Side-chain swaps in a minibinder against an SdiA-regulated family protein

The target was an SdiA-regulated family protein, with this sequence: MQEISGLVYYNGKFIAQNDEEGRLYEISLHTDKPYPSWKFAKSGDYEEVVHTDMDWYVLKSNGTLYRVFDMFTDSTSSQQFKLKLKGGKEFEAAFFDKRKQSIVIICKDCAYDDDKGVTSAFSFDLNTLEFNEKPVFQVSLDEISKIGKESTKRFRPSAAAVHPTENRIYVLSSINRMLVIIDFDGKVKEVHHLDHKIFRQPEGITFAPNGDMYISNEANDQSMANILKFTYHPAR

The starting minibinder was: MKRRKVDVFVIPPYKGEDEDDDRVASASAELEYDDENLEEAIEEAVEELKEQLEEQFGVDLDDYDDDFEDMVKAHLNGEDFR

Predicted starting complex, target first:
Amino acid sequence: MQEISGLVYYNGKFIAQNDEEGRLYEISLHTDKPYPSWKFAKSGDYEEVVHTDMDWYVLKSNGTLYRVFDMFTDSTSSQQFKLKLKGGKEFEAAFFDKRKQSIVIICKDCAYDDDKGVTSAFSFDLNTLEFNEKPVFQVSLDEISKIGKESTKRFRPSAAAVHPTENRIYVLSSINRMLVIIDFDGKVKEVHHLDHKIFRQPEGITFAPNGDMYISNEANDQSMANILKFTYHPAR
Amino acid sequence: MKRRKVDVFVIPPYKGEDEDDDRVASASAELEYDDENLEEAIEEAVEELKEQLEEQFGVDLDDYDDDFEDMVKAHLNGEDFR
């Protein structure tokens, strides 16, 4: 059974990864599963794919980033970069900050956040190829609660994507059943509640350049794996 | 009267978990509705999606009516997304 845990819109197709194989897959109307694909690393717990201006990166749940070399070739490989953070840490969401030329990874469950009322995000600088060990921003649980009009004591991001034209980050949480929209300082702008009966396992989010949003859902016994497209409607 | 485009990409069902042909298919429907006709509009969108996908795969998708209904409702749940 296919489990897509990361999704990126790229050149009219999707680049995706599942949560165990160390492979990136191309998904299109004319591509058989699991074909074509590129192995970048050994099997592991991979959670998100990010495309920067130059390279592909894959997030492992422990906060390790894999820089992918020679993507789309038989010689695909990778290099690892690890976040040094004490205590338990788990990450499932990441995005590219084009202005800062960094990759931002967002805690799903980090001991660093215990009793602080926040969800921390950490940056990886693409120019130095180093993590900053201090958060680049922190998302307030109180802000999520107030704007979402429902008490939220833990926020557990599953995926994130940057809106191409509105300068905002869409943070998807399957566990919280929320789509939380933040700015690049981590300030909460909107909270959208997702009905769990109809968004059963939303695990990936990405945008086309025109603003169209795509959310992927995993299959279960009663449903097909799918990607739902939400057509962009600029505010008026 | 509101209009919302419902666009989906699916991995079609095959016999069991082993698949010999793993195509990704797309379908599109338009949901045109108000408070008085929403349930009927959902049913029409479901049939539009099914017809397109059944034609593409050459298989009967009648067992997935609830799944298609959930896909349509997800677009309604997301109507406030910009």

All structures and binding changes described here were predicted by computation, and none was measured.

The first candidate put isoleucine in place of the binder's Phe9, serine in place of Val24 and leucine in place of Gly78. Computationally, it bound more favorably than the starting design. In the binder's first strand, Ile9 kept its hold on target Leu29 and Ile227 while exchanging target Tyr214 for Phe14. In the second strand, Val24 had rested against target Ile27, whereas Ser24 hydrogen-bonded to the target backbone at Ser28 and Thr31. In the second helix, Gly78 had only grazed target Phe230, but Leu78 reached target Leu194, Phe199 and Phe230. Both the hydrogen bonds and the filled hydrophobic space may have helped, though their effects could not be separated. With all three swaps, this became the reference, the best design so far and the basis for further changes.

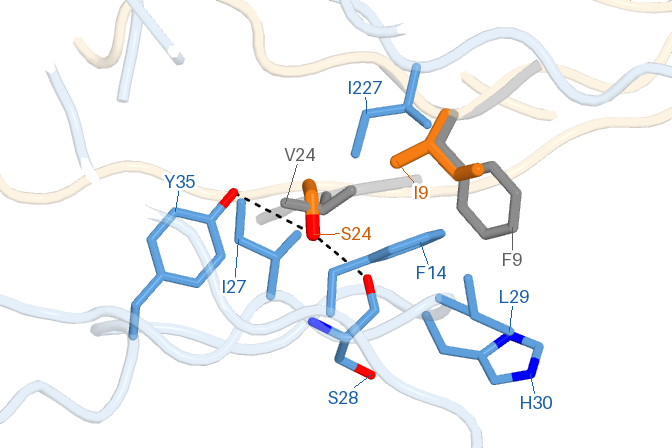
Isoleucine in place of Phe9 and serine in place of Val24 near target Phe14, Ser28, Leu29 and Ile227, with old side chains gray, new ones orange and target residues blue. Dashes in these pictures mark polar contacts in a single prediction; some don't hold up in repeat predictions, and the text doesn't count them.

Tryptophan in place of Asp22, valine in place of Arg23 and glutamine in place of Glu79 left the binder's predicted affinity about the same. In the second strand, Trp22 lay against target Tyr35 as aspartate had, but gave up a hydrogen bond to the backbone of target Met1. Position 23 bonded to target Tyr35 through its backbone, which valine could also do, and position 79 had no lasting target contact either way. The reference stood.

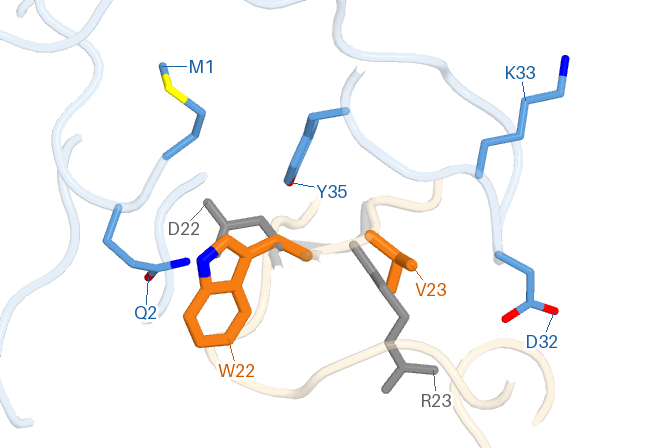
Tryptophan in place of Asp22 and valine in place of Arg23, beside target Met1, Asp32 and Tyr35.

The next changes were tryptophan in place of Arg23, lysine in place of Ser24 and leucine in place of Phe57. The binder's modelled hold was far looser. Lys24 lay along target Ile27, Ser28 and Tyr35 and still bonded to Thr31, but no longer backbone to backbone. Binder Ser26 also lost its backbone pairing with target Leu29. Trp23 only brushed target Tyr35, and position 57, in the first helix, stayed off the interface. The long lysine may have disturbed the second strand's fit. None of these swaps was kept.

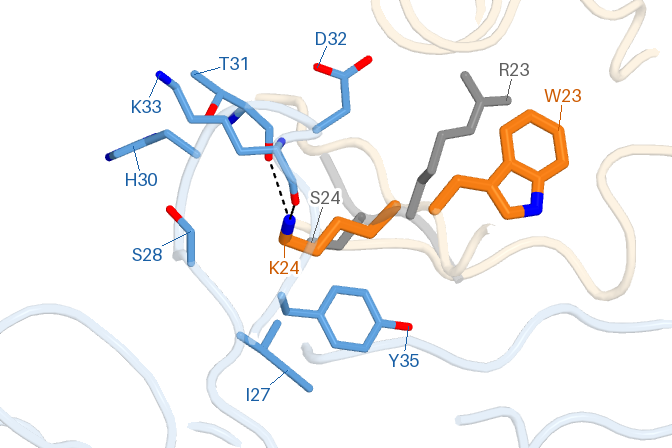
Lysine in place of Ser24 and tryptophan in place of Arg23, near target Ile27, Ser28, Thr31 and Tyr35.

Computationally, the binder carrying glutamate in place of Ala25, serine in place of Tyr64 and glycine in place of Ala74 bound far less favorably than the reference. No reliable bound arrangement emerged, so only the old contacts offered clues. Tyr64, in a binder loop, had covered target Ser223 and Met224, Ala74 had met target Phe199, and Ala25 had skimmed target Leu29. Smaller side chains at 64 and 74 plausibly removed packing, and glycine can also destabilize a helix. The candidate was dropped.

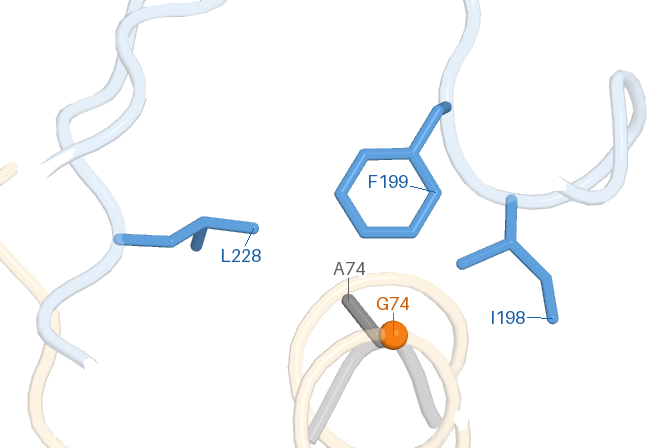
Glycine in place of Ala74, with target Ile198, Phe199 and Leu228.

In the next candidate, tyrosine in place of Asp22, phenylalanine in place of Tyr64 and leucine in place of Ala74 did not appreciably alter predicted binding. Phe64 preserved the aromatic packing and added target Gln222, suggesting that the hydroxyl was dispensable. Leu74 reached target Ile198, Pro202 and Leu228 instead of Phe199. However, Tyr22 found no steady partner, and binder Asp70 lost its salt bridge to target Arg200. Gains and losses may have cancelled, and the reference was retained.

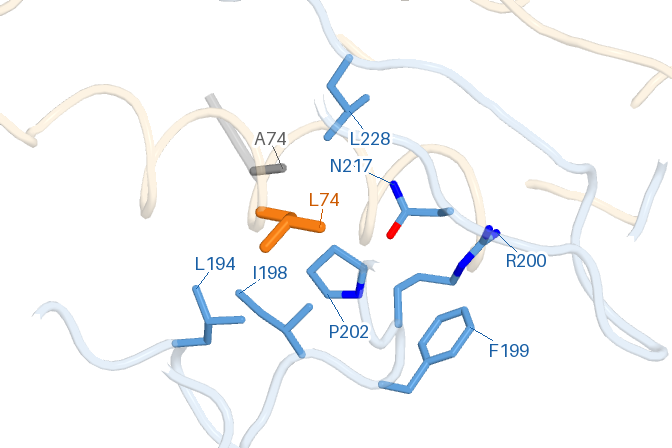
Leucine in place of Ala74, among target Ile198, Phe199, Pro202 and Leu228.

Valine then went in place of Ile11, serine in place of Pro13 and glutamate in place of Asp21. The predicted effect was a looser grip. In the first strand, Val11 kept the backbone pairing with target Ala225 and touched target Met1 and Tyr35, but lacked Ile11's backbone bond to target Gln2. Ser13 bonded to that glutamine instead, and Glu21, in a loop, leaned on target Pro34. These contacts did not readily explain the decline, and the swaps were discarded.

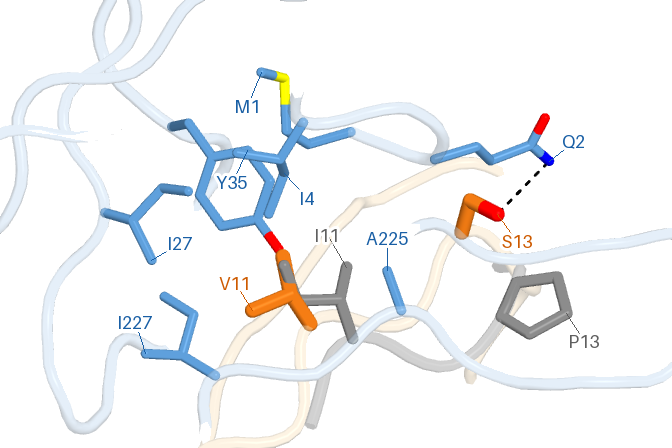
Valine in place of Ile11 and serine in place of Pro13, near target Met1, Gln2, Tyr35 and Ala225.

A binder with tryptophan in place of Asp22 and glutamine in place of Glu79, this time retaining Arg23, was computed to bind comparably to the reference. Trp22 traded the hydrogen bond to target Met1 for packing against target Gln2, alongside Tyr35, while Gln79 had no stable partner. The exchange appeared roughly even, and the earlier valine at 23 seemed to have mattered little. The reference was unchanged.

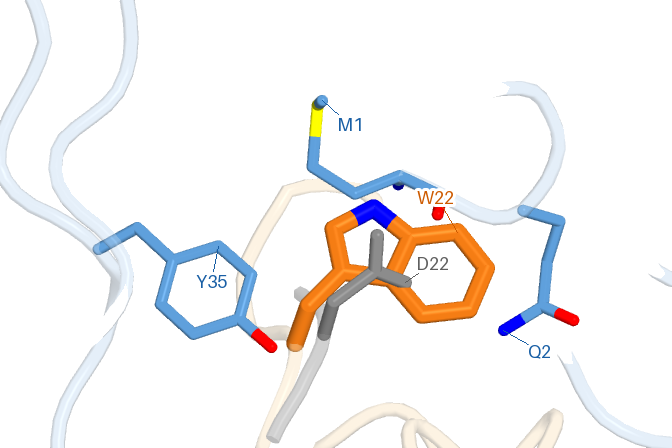
Tryptophan in place of Asp22, with target Met1, Gln2 and Tyr35.

Arginine in place of Ser26, leucine in place of Asp70 and tryptophan in place of Asp80 sharply reduced predicted binding, and the binder could not be placed on the target with confidence. Ser26 had paired with the backbone of target Leu29, where a long arginine might fit poorly. Leucine could not reproduce Asp70's salt bridge to target Arg200. Asp80, further along the second helix, had made no persistent target contact. Any of the three could have been responsible, and all were dropped.

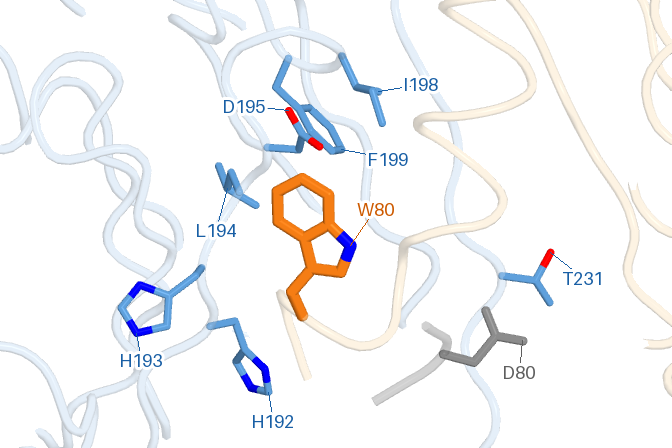
Tryptophan in place of Asp80, overlaid on the reference's pose, with target His192, His193, Leu194 and Asp195.

The next swaps were arginine in place of Ile11, glutamate in place of Leu61 and methionine in place of Phe68. The binder's computed hold loosened. Arg11 stayed paired with target Ala225 but brought a charged side chain against target Ile4 and Tyr35. Met68 scarcely reached target Met224, where the phenylalanine ring had rested. Loop position 61 remained off the interface, so any effect there was probably indirect. Charge in hydrophobic surroundings and thinner packing were both plausible costs. The reference stayed.

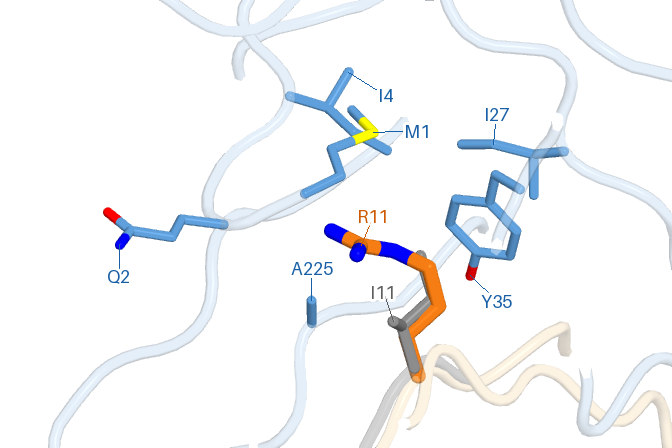
Arginine in place of Ile11, near target Ile4, Tyr35 and Ala225.

Computationally, the candidate with aspartate in place of Tyr64, isoleucine in place of Asp70 and glutamate in place of Asp80 bound much less favorably than the reference. It gave no trustworthy complex and was set aside. The swaps removed both the ring that had lain on target Met224 and the charge that had paired with target Arg200. Either loss could have mattered, and the milder change at 80 could not be ruled out.

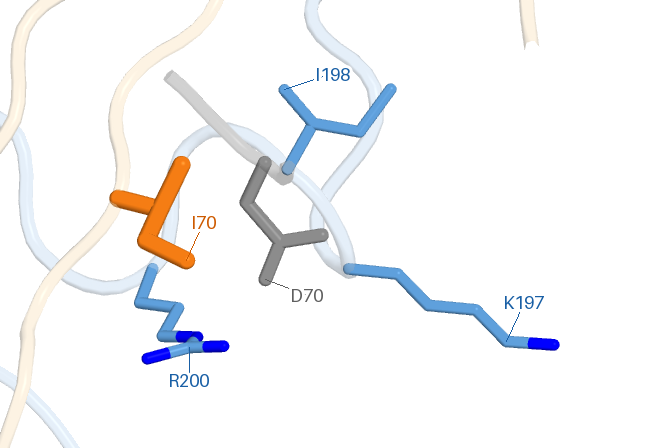
Isoleucine in place of Asp70, overlaid on the reference's pose, with target Lys197, Ile198 and Arg200.

In the following binder, glutamate in place of both Tyr14 and Ser24 reduced predicted binding. Loop position 14 had no steady target contact before or after. Glu24 hydrogen-bonded to target Ser28 and Tyr35, yet its backbone pairing with target Thr31 disappeared, as did that between binder Ser26 and target Leu29. As with lysine, the extra contacts of a longer side chain seemed a poor substitute for backbone pairing. Neither swap was carried forward.

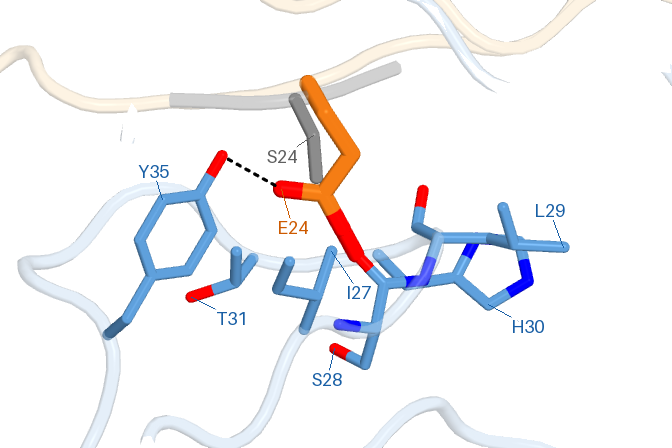
Glutamate in place of Ser24, beside target Ser28, Leu29, Thr31 and Tyr35.

Glutamine in place of Ser24 came next, with leucine in place of Lys73. The modelled hold was looser than the reference's. In the second helix, Leu73 rested on target Ile198 just as lysine had. Gln24 behaved much like glutamate, bonding to target Ser28 and Tyr35 while the pairings with target Thr31 and Leu29 were lost. Because glutamine is neutral, size looked a likelier problem at 24 than charge. The reference remained.

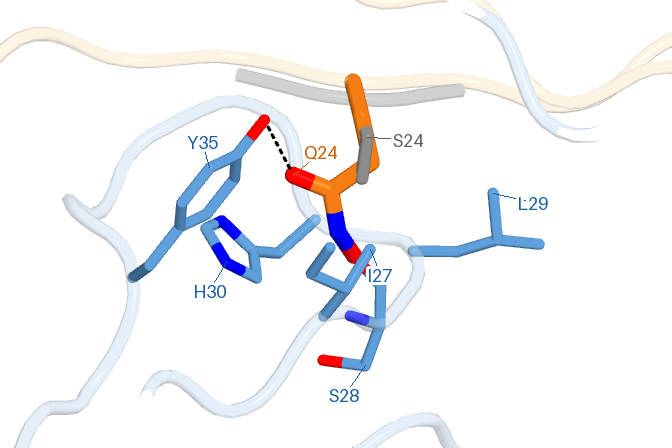
Glutamine in place of Ser24, beside target Ser28, Leu29 and Tyr35.

The binder carrying leucine in place of Pro12, tryptophan in place of Asp22 and asparagine in place of Asp70 was predicted to bind more favorably than the reference. Leu12, in the first strand, kept proline's contact with target Met224, and Trp22 spread across target Met1, Tyr25 and Tyr35. Asn70 gave up the salt bridge but hydrogen-bonded to the backbone of target Lys197 and touched Ile198, so a neutral polar group appeared sufficient there. Binder Ile11 also gained packing against target Ile27 and Ile227. Earlier candidates with Trp22 had made no headway, suggesting that the gain involved the other swaps or the combination. All three entered the new reference.

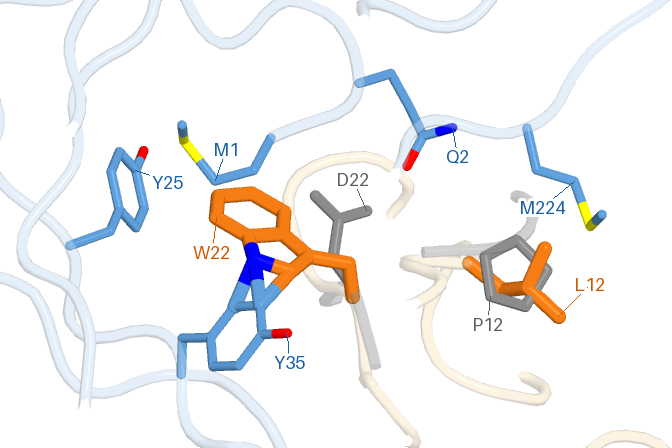
Tryptophan in place of Asp22 and leucine in place of Pro12, with target Met1, Tyr25, Tyr35 and Met224.

In this binder, glutamate in place of Asp7 and tyrosine in place of Trp22 made little difference to computed binding. Glu7 kept the first strand's backbone pairing with target Lys229 and added a salt bridge to it. Tyr22 bonded to the backbone of target Met1 and touched Gln2 and Tyr35, but lost target Tyr25. A salt bridge often gains little once its charges shed water, which may have applied here. Neither swap was adopted.

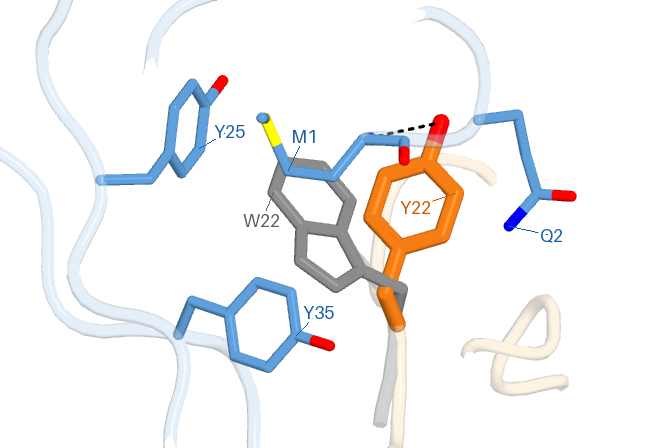
Tyrosine in place of Trp22, near target Met1, Gln2, Tyr25 and Tyr35.

Leucine then went in place of Arg4, and glutamine in place of Asn77. The binder's predicted hold tightened. Gln77, in the second helix, kept the bond to the backbone of target Asp195 and the contact with Phe199, and also reached target Leu194. Position 4, in the first strand, had no regular target contact in either form. Elsewhere, binder Asp21 gained a salt bridge to target Lys33. The longer amide may have fitted better, although an indirect effect of Leu4 was also possible. This candidate became the reference.

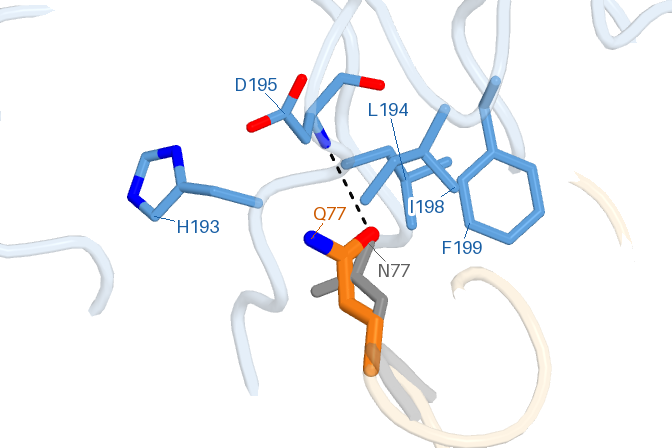
Glutamine in place of Asn77, with target Leu194, Asp195 and Phe199.

Computationally, the binder with aspartate in place of Arg23, histidine in place of Asp67 and glutamine in place of Asp80 bound far less favorably than the reference. Arg23 had lain against target Asp32, and Asp23 lost that contact, perhaps through repulsion between like charges. His67, in the second helix, preserved the bond to the backbone of target Met224, while Gln80 lost only a glancing contact with target Arg236. These modest shifts did not fully explain so large a decline. The swaps were not kept.

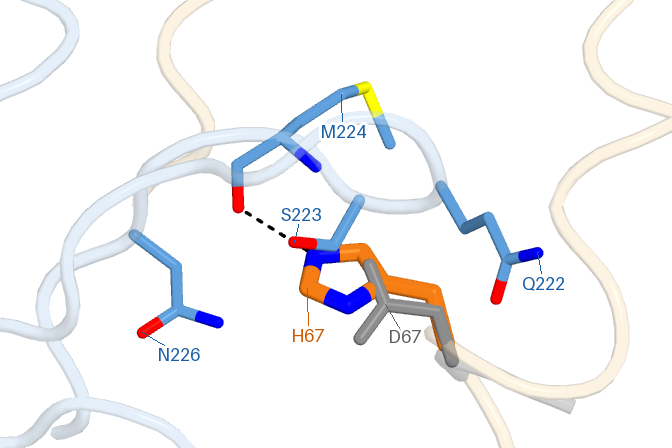
Histidine in place of Asp67, near target Ser223 and Met224.

Methionine in place of both Ser24 and Asp80 greatly reduced the binder's predicted affinity. Met24 settled against target Ile27 and Leu29 but lost serine's hydrogen bonds to target Ser28 and Thr31, and the salt bridge from binder Asp21 to target Lys33 vanished. Met80 found no stable partner. The result fitted a need for a small polar residue at 24, though the swap at 80 may have contributed. The reference held.

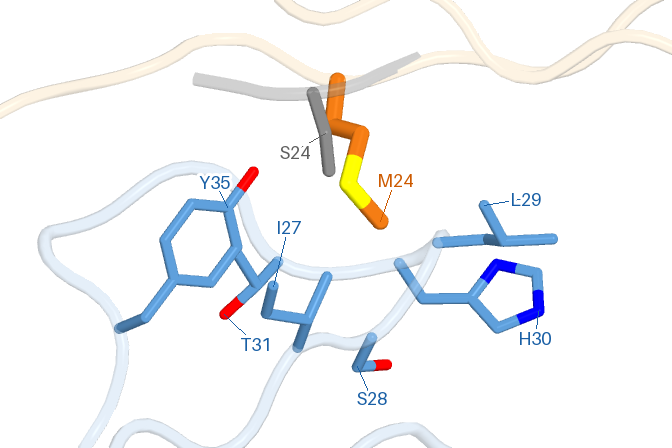
Methionine in place of Ser24, beside target Ile27, Ser28, Leu29 and Thr31.

The best design overall carried Leu4, Ile9, Leu12, Trp22, Ser24, Asn70, Gln77 and Leu78. It was predicted to bind far better than the starting design, with a confidently modelled interface. Its sequence was: MKRLKVDVIVILPYKGEDEDDWRSASASAELEYDDENLEEAIEEAVEELKEQLEEQFGVDLDDYDDDFENMVKAHLQLEDFR

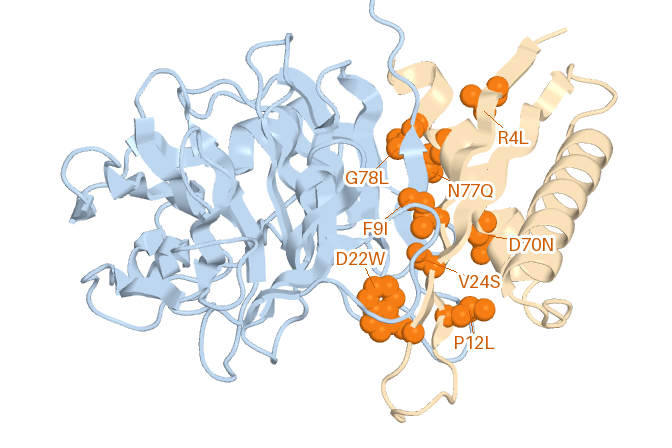
The whole final complex, with the target pale blue, the binder pale orange and side chains that differ from the start as orange spheres.

Against this target, the predictions favored backbone pairing supported by hydrophobic packing. Binder positions 7 and 11 paired with target Lys229 and Ala225, and position 9 with target Ile227, with isoleucine at 9 and 11 in the best design. In the second strand, serines at 24 and 26 paired with target Thr31 and Leu29, and a large aromatic was accommodated at 22. The predictions also favored aromatic rings at binder positions 64 and 68 against target Met224, leucine at 78 against target Phe199 and Phe230, and amides at 70 and 77 that could bond to the target's loop backbone. Binder Met71, His75 and Phe81 added packing but were never varied.

The predictions disfavored candidates with long side chains at binder position 24, whatever their charge, as well as those with small polar residues at 64, aliphatic residues at 70, or valine or arginine at 11. Every candidate that replaced Asp80 also fared far worse, despite that residue's scant contact with the target. Because the swaps came in groups, each of these preferences remained an inference.